Designing a nanobody against a zinc finger SWIM domain protein from Candidatus Parvarchaeota

Target sequence: MEIKILEDKDLKKDEKLYIKGIRLTNSVKIDYKTQKHVSFLVQGDNELHNVMYFDEKPQDKKWQCDCKWYTLQDKLCSHIIAVNLAVKNGKLKID

Starting nanobody, numbered sequentially along the chain: QVQLQESGGGLEQPGGSLRLSCATSGVSFRTANIGWYRQAPGKQRELVATFVGGGTIYYADFVEGRFTISRDNAKNTVYLQMNGLRPEDTAVYYCHAIEFIRRLGRDVDYWGQGTQVTVSS

In silico complex, binder last:
């Protein structure tokens, strides 16, 4: 599957969150991959967070995170931003 | 053991140019986020431009296309070309690196000593 990265306009909508995502980018690693999903781990302040990519979901639901910011507010979080930056940099082997 | 050493600051006229350099050692140059922050008197330190993981470049909105970050991997050196300088660019400019240390499970920040940029009003 080919991962569809969020557009820069969406990633940069909140500059403070974007800067936080930049800080986390190098902590990102692949957890596991299935035919329809990719699971990523991102190191937060005190714990790892799981970011999921769902290939078959609509664009606005493809990216999800287990953090409180995302789960309580349904808004883009710094962890999803970090994963998108890591994929964009080409440092993750998703195949 | 990590060392970040800035140079190239100075006094300029509005509209002028400066090139800042940051020589690095002891950091994973190709993988760390390495870039530039600045701090004006009475203000908080703010991100100017940075490499993200050795690939993507971020510029703060206030840069407005006037600054260009670049690097020389052979010299482990990061540059900031500053054109169209304005009085509000007056600040101490810091080289900054951040790496994720997997043994520690956390990011580690490194800062240079700073170089003064002054743009006369």
């Amino acid at each position: 599957m080919e991962i569809k990265i969020l557009e820069d306009k969406d990633l940069k909508k909140d500059e403070k969150l974007y800067i936080k995502g930049i800080r986390l980018t190098n902590s990102v690693k692949i957890d596991y991959k299935t035919q329809k999903h990719v699971s990523f781990l991102v190191q937060g302040d005190n714990e790892l967070h799981n970011v999921m990519y769902f290939d078959e979901k609509p664009q606005d639901k493809k990216w999800q995170c287990d953090c409180k910011w995302y789960t309580l507010q349904d808004k883009l979080c710094s962890h999803i931003i970090a994963v998108n930056l890591a994929v964009k940099n080409g440092k993750l082997k998703i195949d | 053991q990590v060392q970040l050493q800035e140079s190239g600051g100075g006094l300029e006229q509005p509209g002028g140019s400066l090139r800042l350099s940051c020589a690095t050692s002891g950091v994973s140059f190709r993988t760390a986020n390495i870039g530039w922050y600045r701090q004006a008197p009475g203000k908080q330190r703010e991100l100017v431009a940075t490499f993200v993981g050795g690939g993507t470049i971020y510029y703060a909105d206030f840069v407005e296309g006037r600054f260009t970050i670049s690097r020389d991997n052979a010299k482990n050196t990061v540059y900031l070309q500053m054109n169209g300088l304005r009085p509000e660019d007056t600040a101490v400019y810091y080289c900054h690196a951040i790496e994720f240390i997997r043994r520690l499970g956390r990011d580690v920040d490194y800062w240079g000593q700073g170089t003064q940029v002054t743009v006369s009003s």

All structures and binding effects here are computed rather than measured.

Problem: With the starting nanobody as the reference, is the F100E design a weaker or stronger partner for the target?

Solution: Far weaker, by prediction. Phe100, in the binder's CDR3, rests against the target's Asn26, Ser27 and Gln43. With glutamate there, no reliable complex emerges. This patch, although polar, probably prefers a broad ring to a charge that is costly to bury.

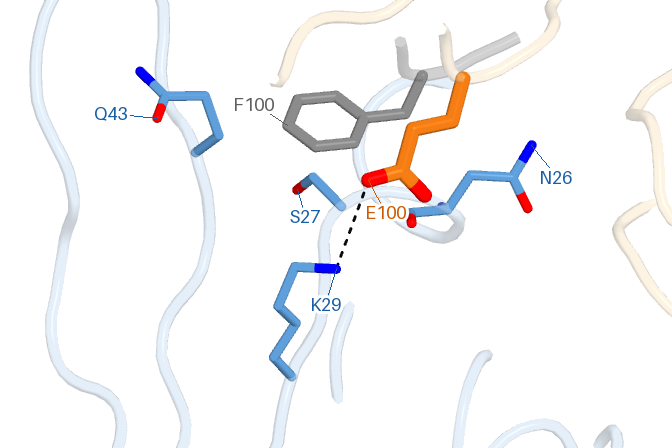
F100E beside the target's Asn26, Ser27, Lys29 and Gln43, with the old side chain gray, the new one orange and target residues blue. Dashes in these pictures mark polar contacts in a single prediction; the discussion ignores those that don't recur across predictions.

Problem: Is G53M+Y58F+F100Y predicted to bind less well than the reference?

Solution: No, better binding is predicted, and this becomes the reference. In CDR2, Met53 lies against the target's Thr25, Ala86 and Lys91, where glycine offered little. Phe58 keeps contact with the target's helical Glu15, Tyr18, Ile19 and Ile22, but loses tyrosine's touch on Lys12 and hydrogen bond to Glu15. Tyr100 adds a hydrogen bond to the target's Gln43. Elsewhere, the binder's Asn33 gains one to Thr25, and its Val52 loses one to Asn89. This design alone cannot apportion the credit.

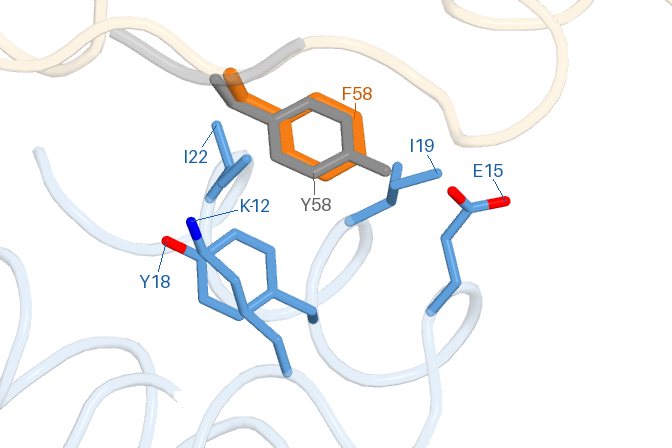
Y58F with the target's Lys12, Glu15, Tyr18, Ile19 and Ile22.

Problem: What is the verdict on D107Y: tighter, looser or the same predicted binding?

Solution: Much looser, in the prediction. Asp107 in CDR3 only grazes the target's Arg23 and Leu24, yet tyrosine leaves the complex without a dependable arrangement. So light a contact does not explain the loss.

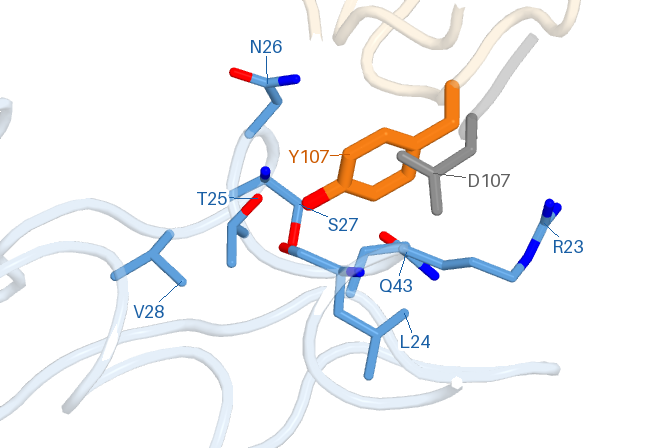
D107Y, overlaid on the earlier pose, with the target's Arg23 through Val28 and Gln43.

Problem: Does D107I make a weaker or stronger partner?

Solution: A far weaker one is predicted, again with no trustworthy pose. Since both an aromatic and a branched side chain fare poorly, the binder's aspartate may matter for its negative charge near the target's Arg23, or for shaping CDR3.

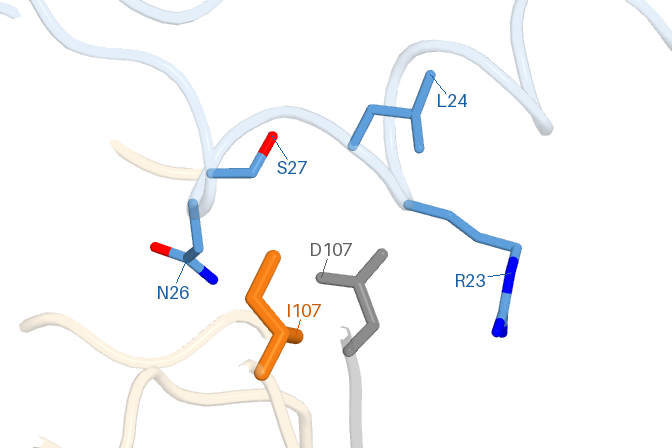
D107I, overlaid on the earlier pose, with the target's Arg23, Leu24, Asn26 and Ser27.

Problem: Would Y100F be expected to bind less well than the reference?

Solution: No, better binding is expected, and the change is kept. The restored phenylalanine still covers the target's Asn26, Ser27 and Gln43, giving up only the hydrogen bond to Gln43. That bond perhaps fails to repay the cost of taking a hydroxyl out of water. The earlier gain therefore seems to come from G53M, Y58F or both.

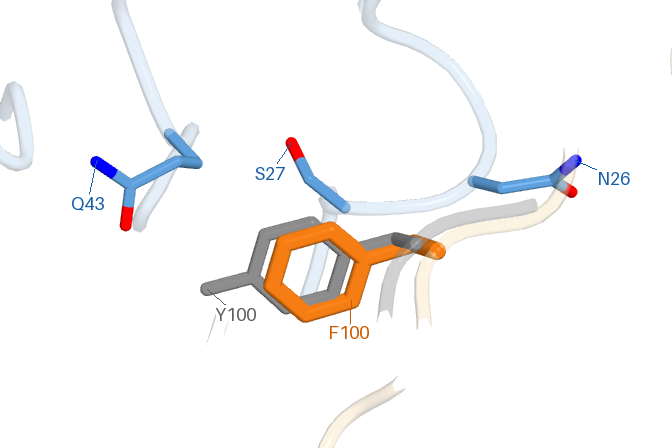
Y100F with the target's Asn26, Ser27 and Gln43.

Problem: Is modelled binding with F58V tighter, looser or the same?

Solution: Far looser, as computed, and no convincing complex forms. The binder's Phe58 spans the target's Glu15, Tyr18, Ile19 and Ile22. Valine is hydrophobic too, but presumably too short to cover two turns of helix.

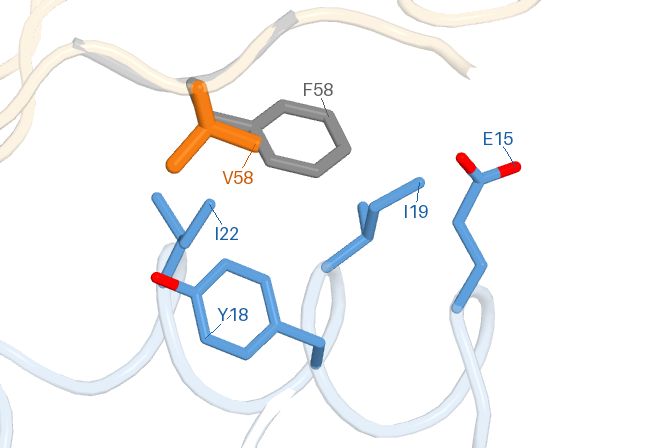
F58V, overlaid on the earlier pose, with the target's Glu15, Tyr18, Ile19 and Ile22.

Problem: Is the I98V design a weaker or stronger partner?

Solution: Weaker, the prediction says. This CDR3 position keeps its backbone hydrogen bond to the target's Asn26 but no longer presses against Arg23. Isoleucine's extra carbon apparently supplies the reach.

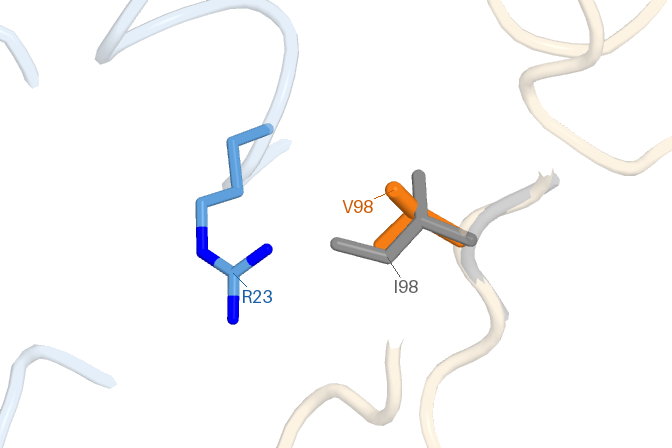
I98V with the target's Arg23.

Problem: Would poorer binding be expected from R30S?

Solution: No, improved binding is predicted, and this is the new reference. Arg30 in CDR1 has no lasting contact with the target, and serine just brushes the target's Lys91. The contacts explain little, though removing a positive charge near that lysine may help.

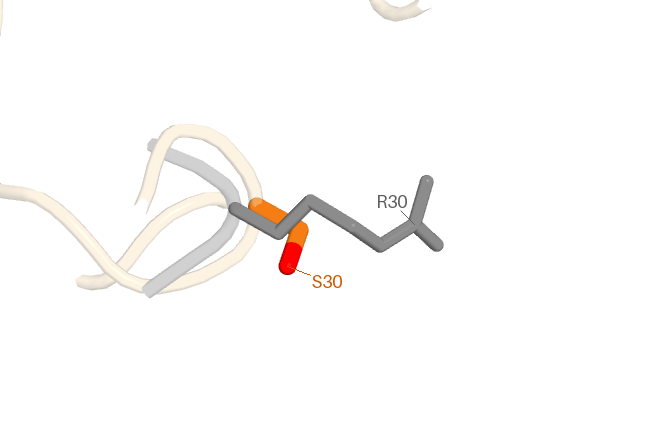
R30S, with no target residue close enough to be drawn.

Problem: How should we judge I98V+E99D+R102Y: tighter, looser or the same?

Solution: Much looser, by computation. Within CDR3, Val98 again loses the target's Arg23, while Asp99 hydrogen-bonds to Asn26, which glutamate hardly reached. Arg102 lies along the target's Lys29 and hydrogen-bonds to the backbone of Asn26 and Val28, whereas tyrosine merely skims Asn26. The losses seem to outweigh the new bond, though no single change can take all the blame.

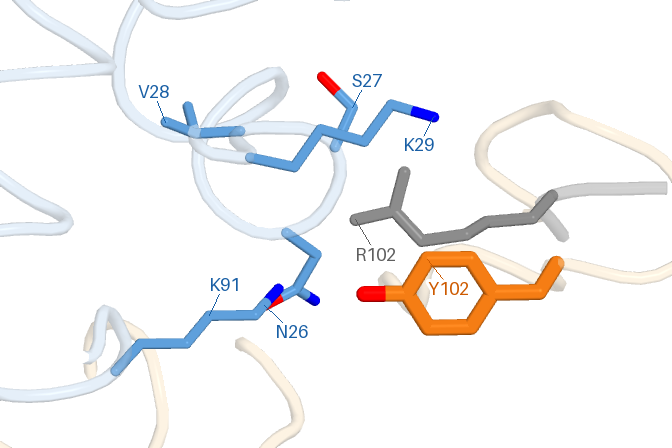
R102Y with the target's Asn26, Ser27, Val28, Lys29 and Lys91.

Problem: Does M53G+F100Y+R106L give a weaker or stronger partner?

Solution: A much weaker one is expected. Gly53 surrenders methionine's close fit against the target's Thr25, Ala86, Asn89 and Lys91. Tyr100 keeps the ring's contacts, and CDR3 position 106 stays clear of the target with either residue. The binder's Val52 regains contact with Thr25 and Asn89, but its Asn33 loses the Thr25 bond and its Thr56 stops leaning on Asn89. Losing methionine is a plausible cause, although Tyr100 has already fared worse than phenylalanine.

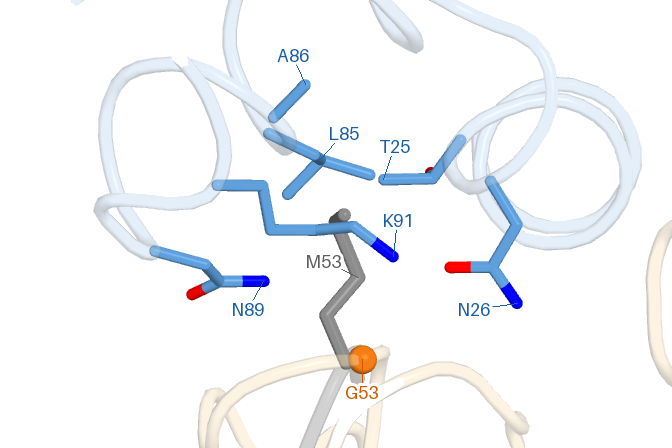
M53G with the target's Thr25, Asn26, Leu85, Ala86, Asn89 and Lys91.

Problem: Should R102D be expected to bind less well than the reference?

Solution: Yes, weaker binding is expected. The binder's Arg102 sits near the target's like-charged Lys29, but aspartate forms no salt bridge there and loses all steady contact. The binder's Ser30 gains a backbone hydrogen bond to Lys91, while its Met53 slips off Asn89. Arginine's reach and hydrogen bonds to the target's backbone seem worth the repulsion.

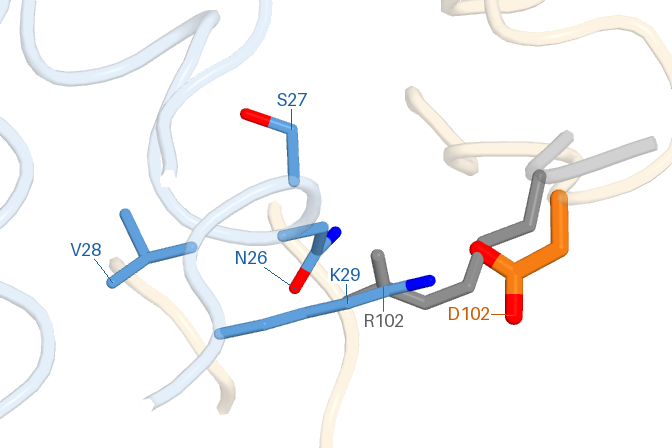
R102D with the target's Asn26, Ser27, Val28 and Lys29.

Problem: What is the verdict on G105S: tighter, looser or the same?

Solution: About the same, as modelled, so the reference stands. Glycine and serine both sit at the fringe of the target's Gln43, suggesting that this CDR3 position has room for a small side chain but gains nothing from serine.

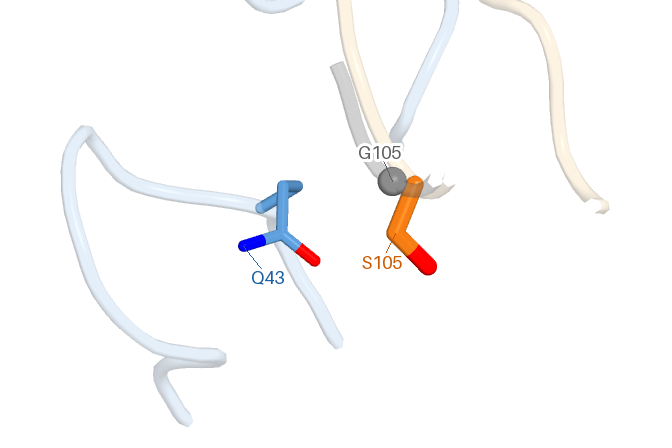
G105S with the target's Gln43.

Problem: Is N33T+F58S+R102K a weaker or stronger partner?

Solution: Far weaker, by prediction, with no credible pose. In CDR1, Asn33 hydrogen-bonds to the target's Thr25 and the backbone of Ile22, which the shorter threonine may not reach. Ser58 lacks the ring that covers the target's helix, and Lys102 keeps arginine's charge without its forked, hydrogen-bonding tip. Their separate effects are unresolved.

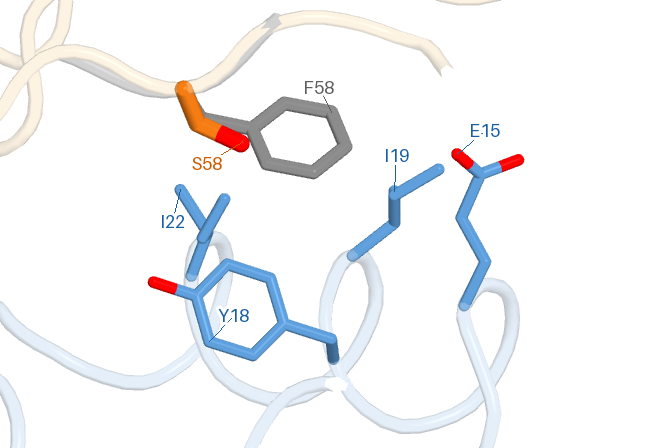
F58S, overlaid on the earlier pose, with the target's Glu15, Tyr18, Ile19 and Ile22.

Problem: Is D109K predicted to bind less well than the reference?

Solution: Yes, much weaker binding is predicted, and the complex finds no reliable arrangement. Asp109 in CDR3 forms a salt bridge with the target's Arg23, so lysine probably turns attraction into repulsion.

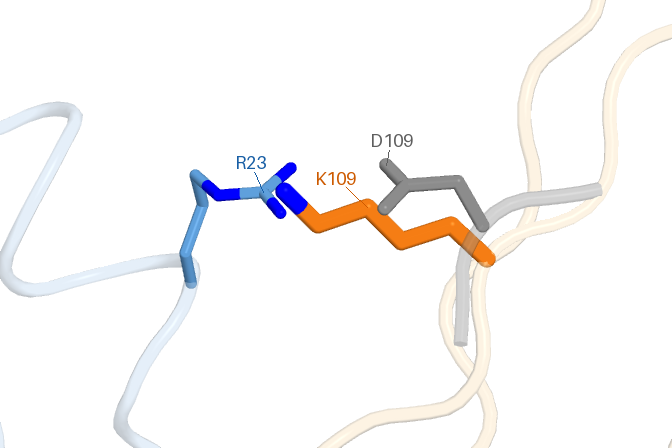
D109K, overlaid on the earlier pose, with the target's Arg23.

Problem: Is predicted binding with G55S+T56P+F58S tighter, looser or the same?

Solution: Far looser, as computed, and the nanobody sits differently. In the reference, CDR2's Gly55 grazes the target's Asn89, while Thr56 rests on Lys88 and Asn89 and hydrogen-bonds to the latter through both backbone and side chain. Proline can donate neither bond and makes no stable contact. Ser58 leaves the helix to bond with the target's Gln35, and Ser55 brushes Lys36. These new contacts probably just reflect the displaced pose.

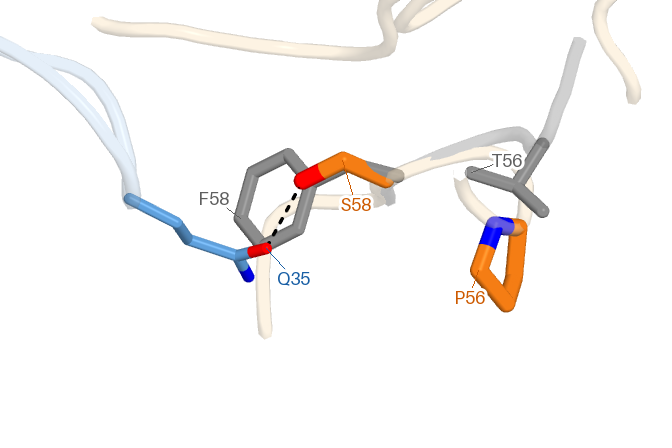
F58S and T56P, with the old binder overlaid on the new pose, beside the target's Gln35.

Problem: Does M53N make a weaker or stronger partner?

Solution: A far weaker one is predicted. Asparagine still meets the target's Thr25, Asn89 and Lys91 and adds a hydrogen bond to Asn26, but loses Ala86. The binder's Thr50 also lifts off Ile22, and its Thr56 no longer leans on Asn89. This isolated change suggests that methionine's long, nonpolar side chain matters more than an extra polar bond.

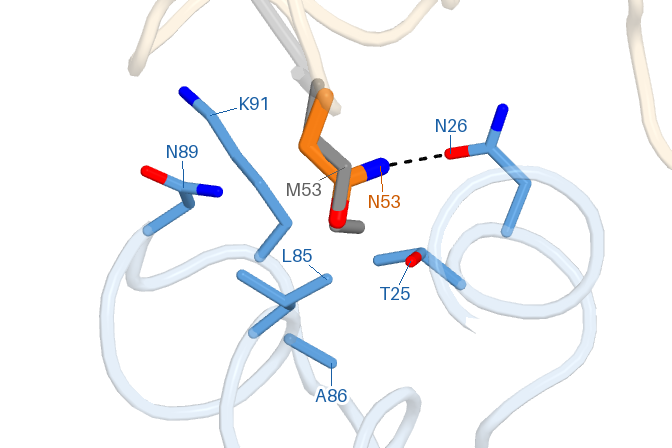
M53N with the target's Thr25, Asn26, Leu85, Ala86, Asn89 and Lys91.

The best design overall is R30S+G53M+Y58F, with a confidently modelled interface and far better predicted binding than the start.

Final sequence: QVQLQESGGGLEQPGGSLRLSCATSGVSFSTANIGWYRQAPGKQRELVATFVMGGTIFYADFVEGRFTISRDNAKNTVYLQMNGLRPEDTAVYYCHAIEFIRRLGRDVDYWGQGTQVTVSS

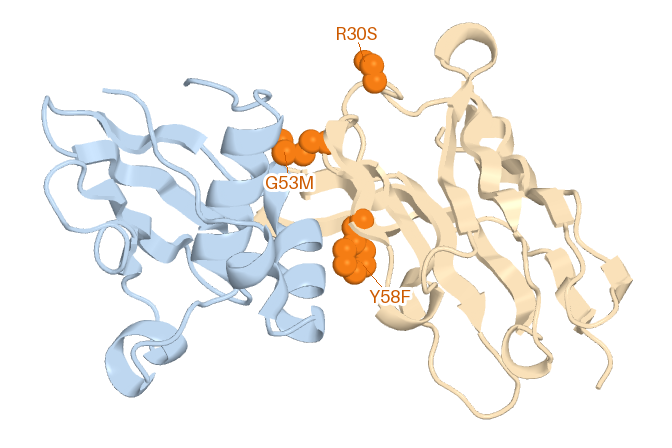
The final complex, with the target pale blue, the binder pale orange and the side chains that differ from the start as orange spheres.

What does this target want from a binder? The predictions favor hydrophobic cover for its helices: an aromatic ring at binder position 58 over Tyr18, Ile19 and Ile22, methionine at 53 reaching Ala86, and isoleucine at 98 against Arg23. At 100 they prefer phenylalanine to tyrosine or glutamate. They also favor particular polar residues in the binder, with Asp109 paired to the target's Arg23, Arg102 reaching its backbone, and Asp107 retained despite scant contact. The binder's Asn33 and Thr56 supply further hydrogen bonds, though neither is tested alone, and serine outperforms arginine at 30.

The predictions discourage shortening the hydrophobic side chains, trading their packing for a hydrogen bond, reversing the charge at 102 or 109, and placing a large hydrophobic residue at 107.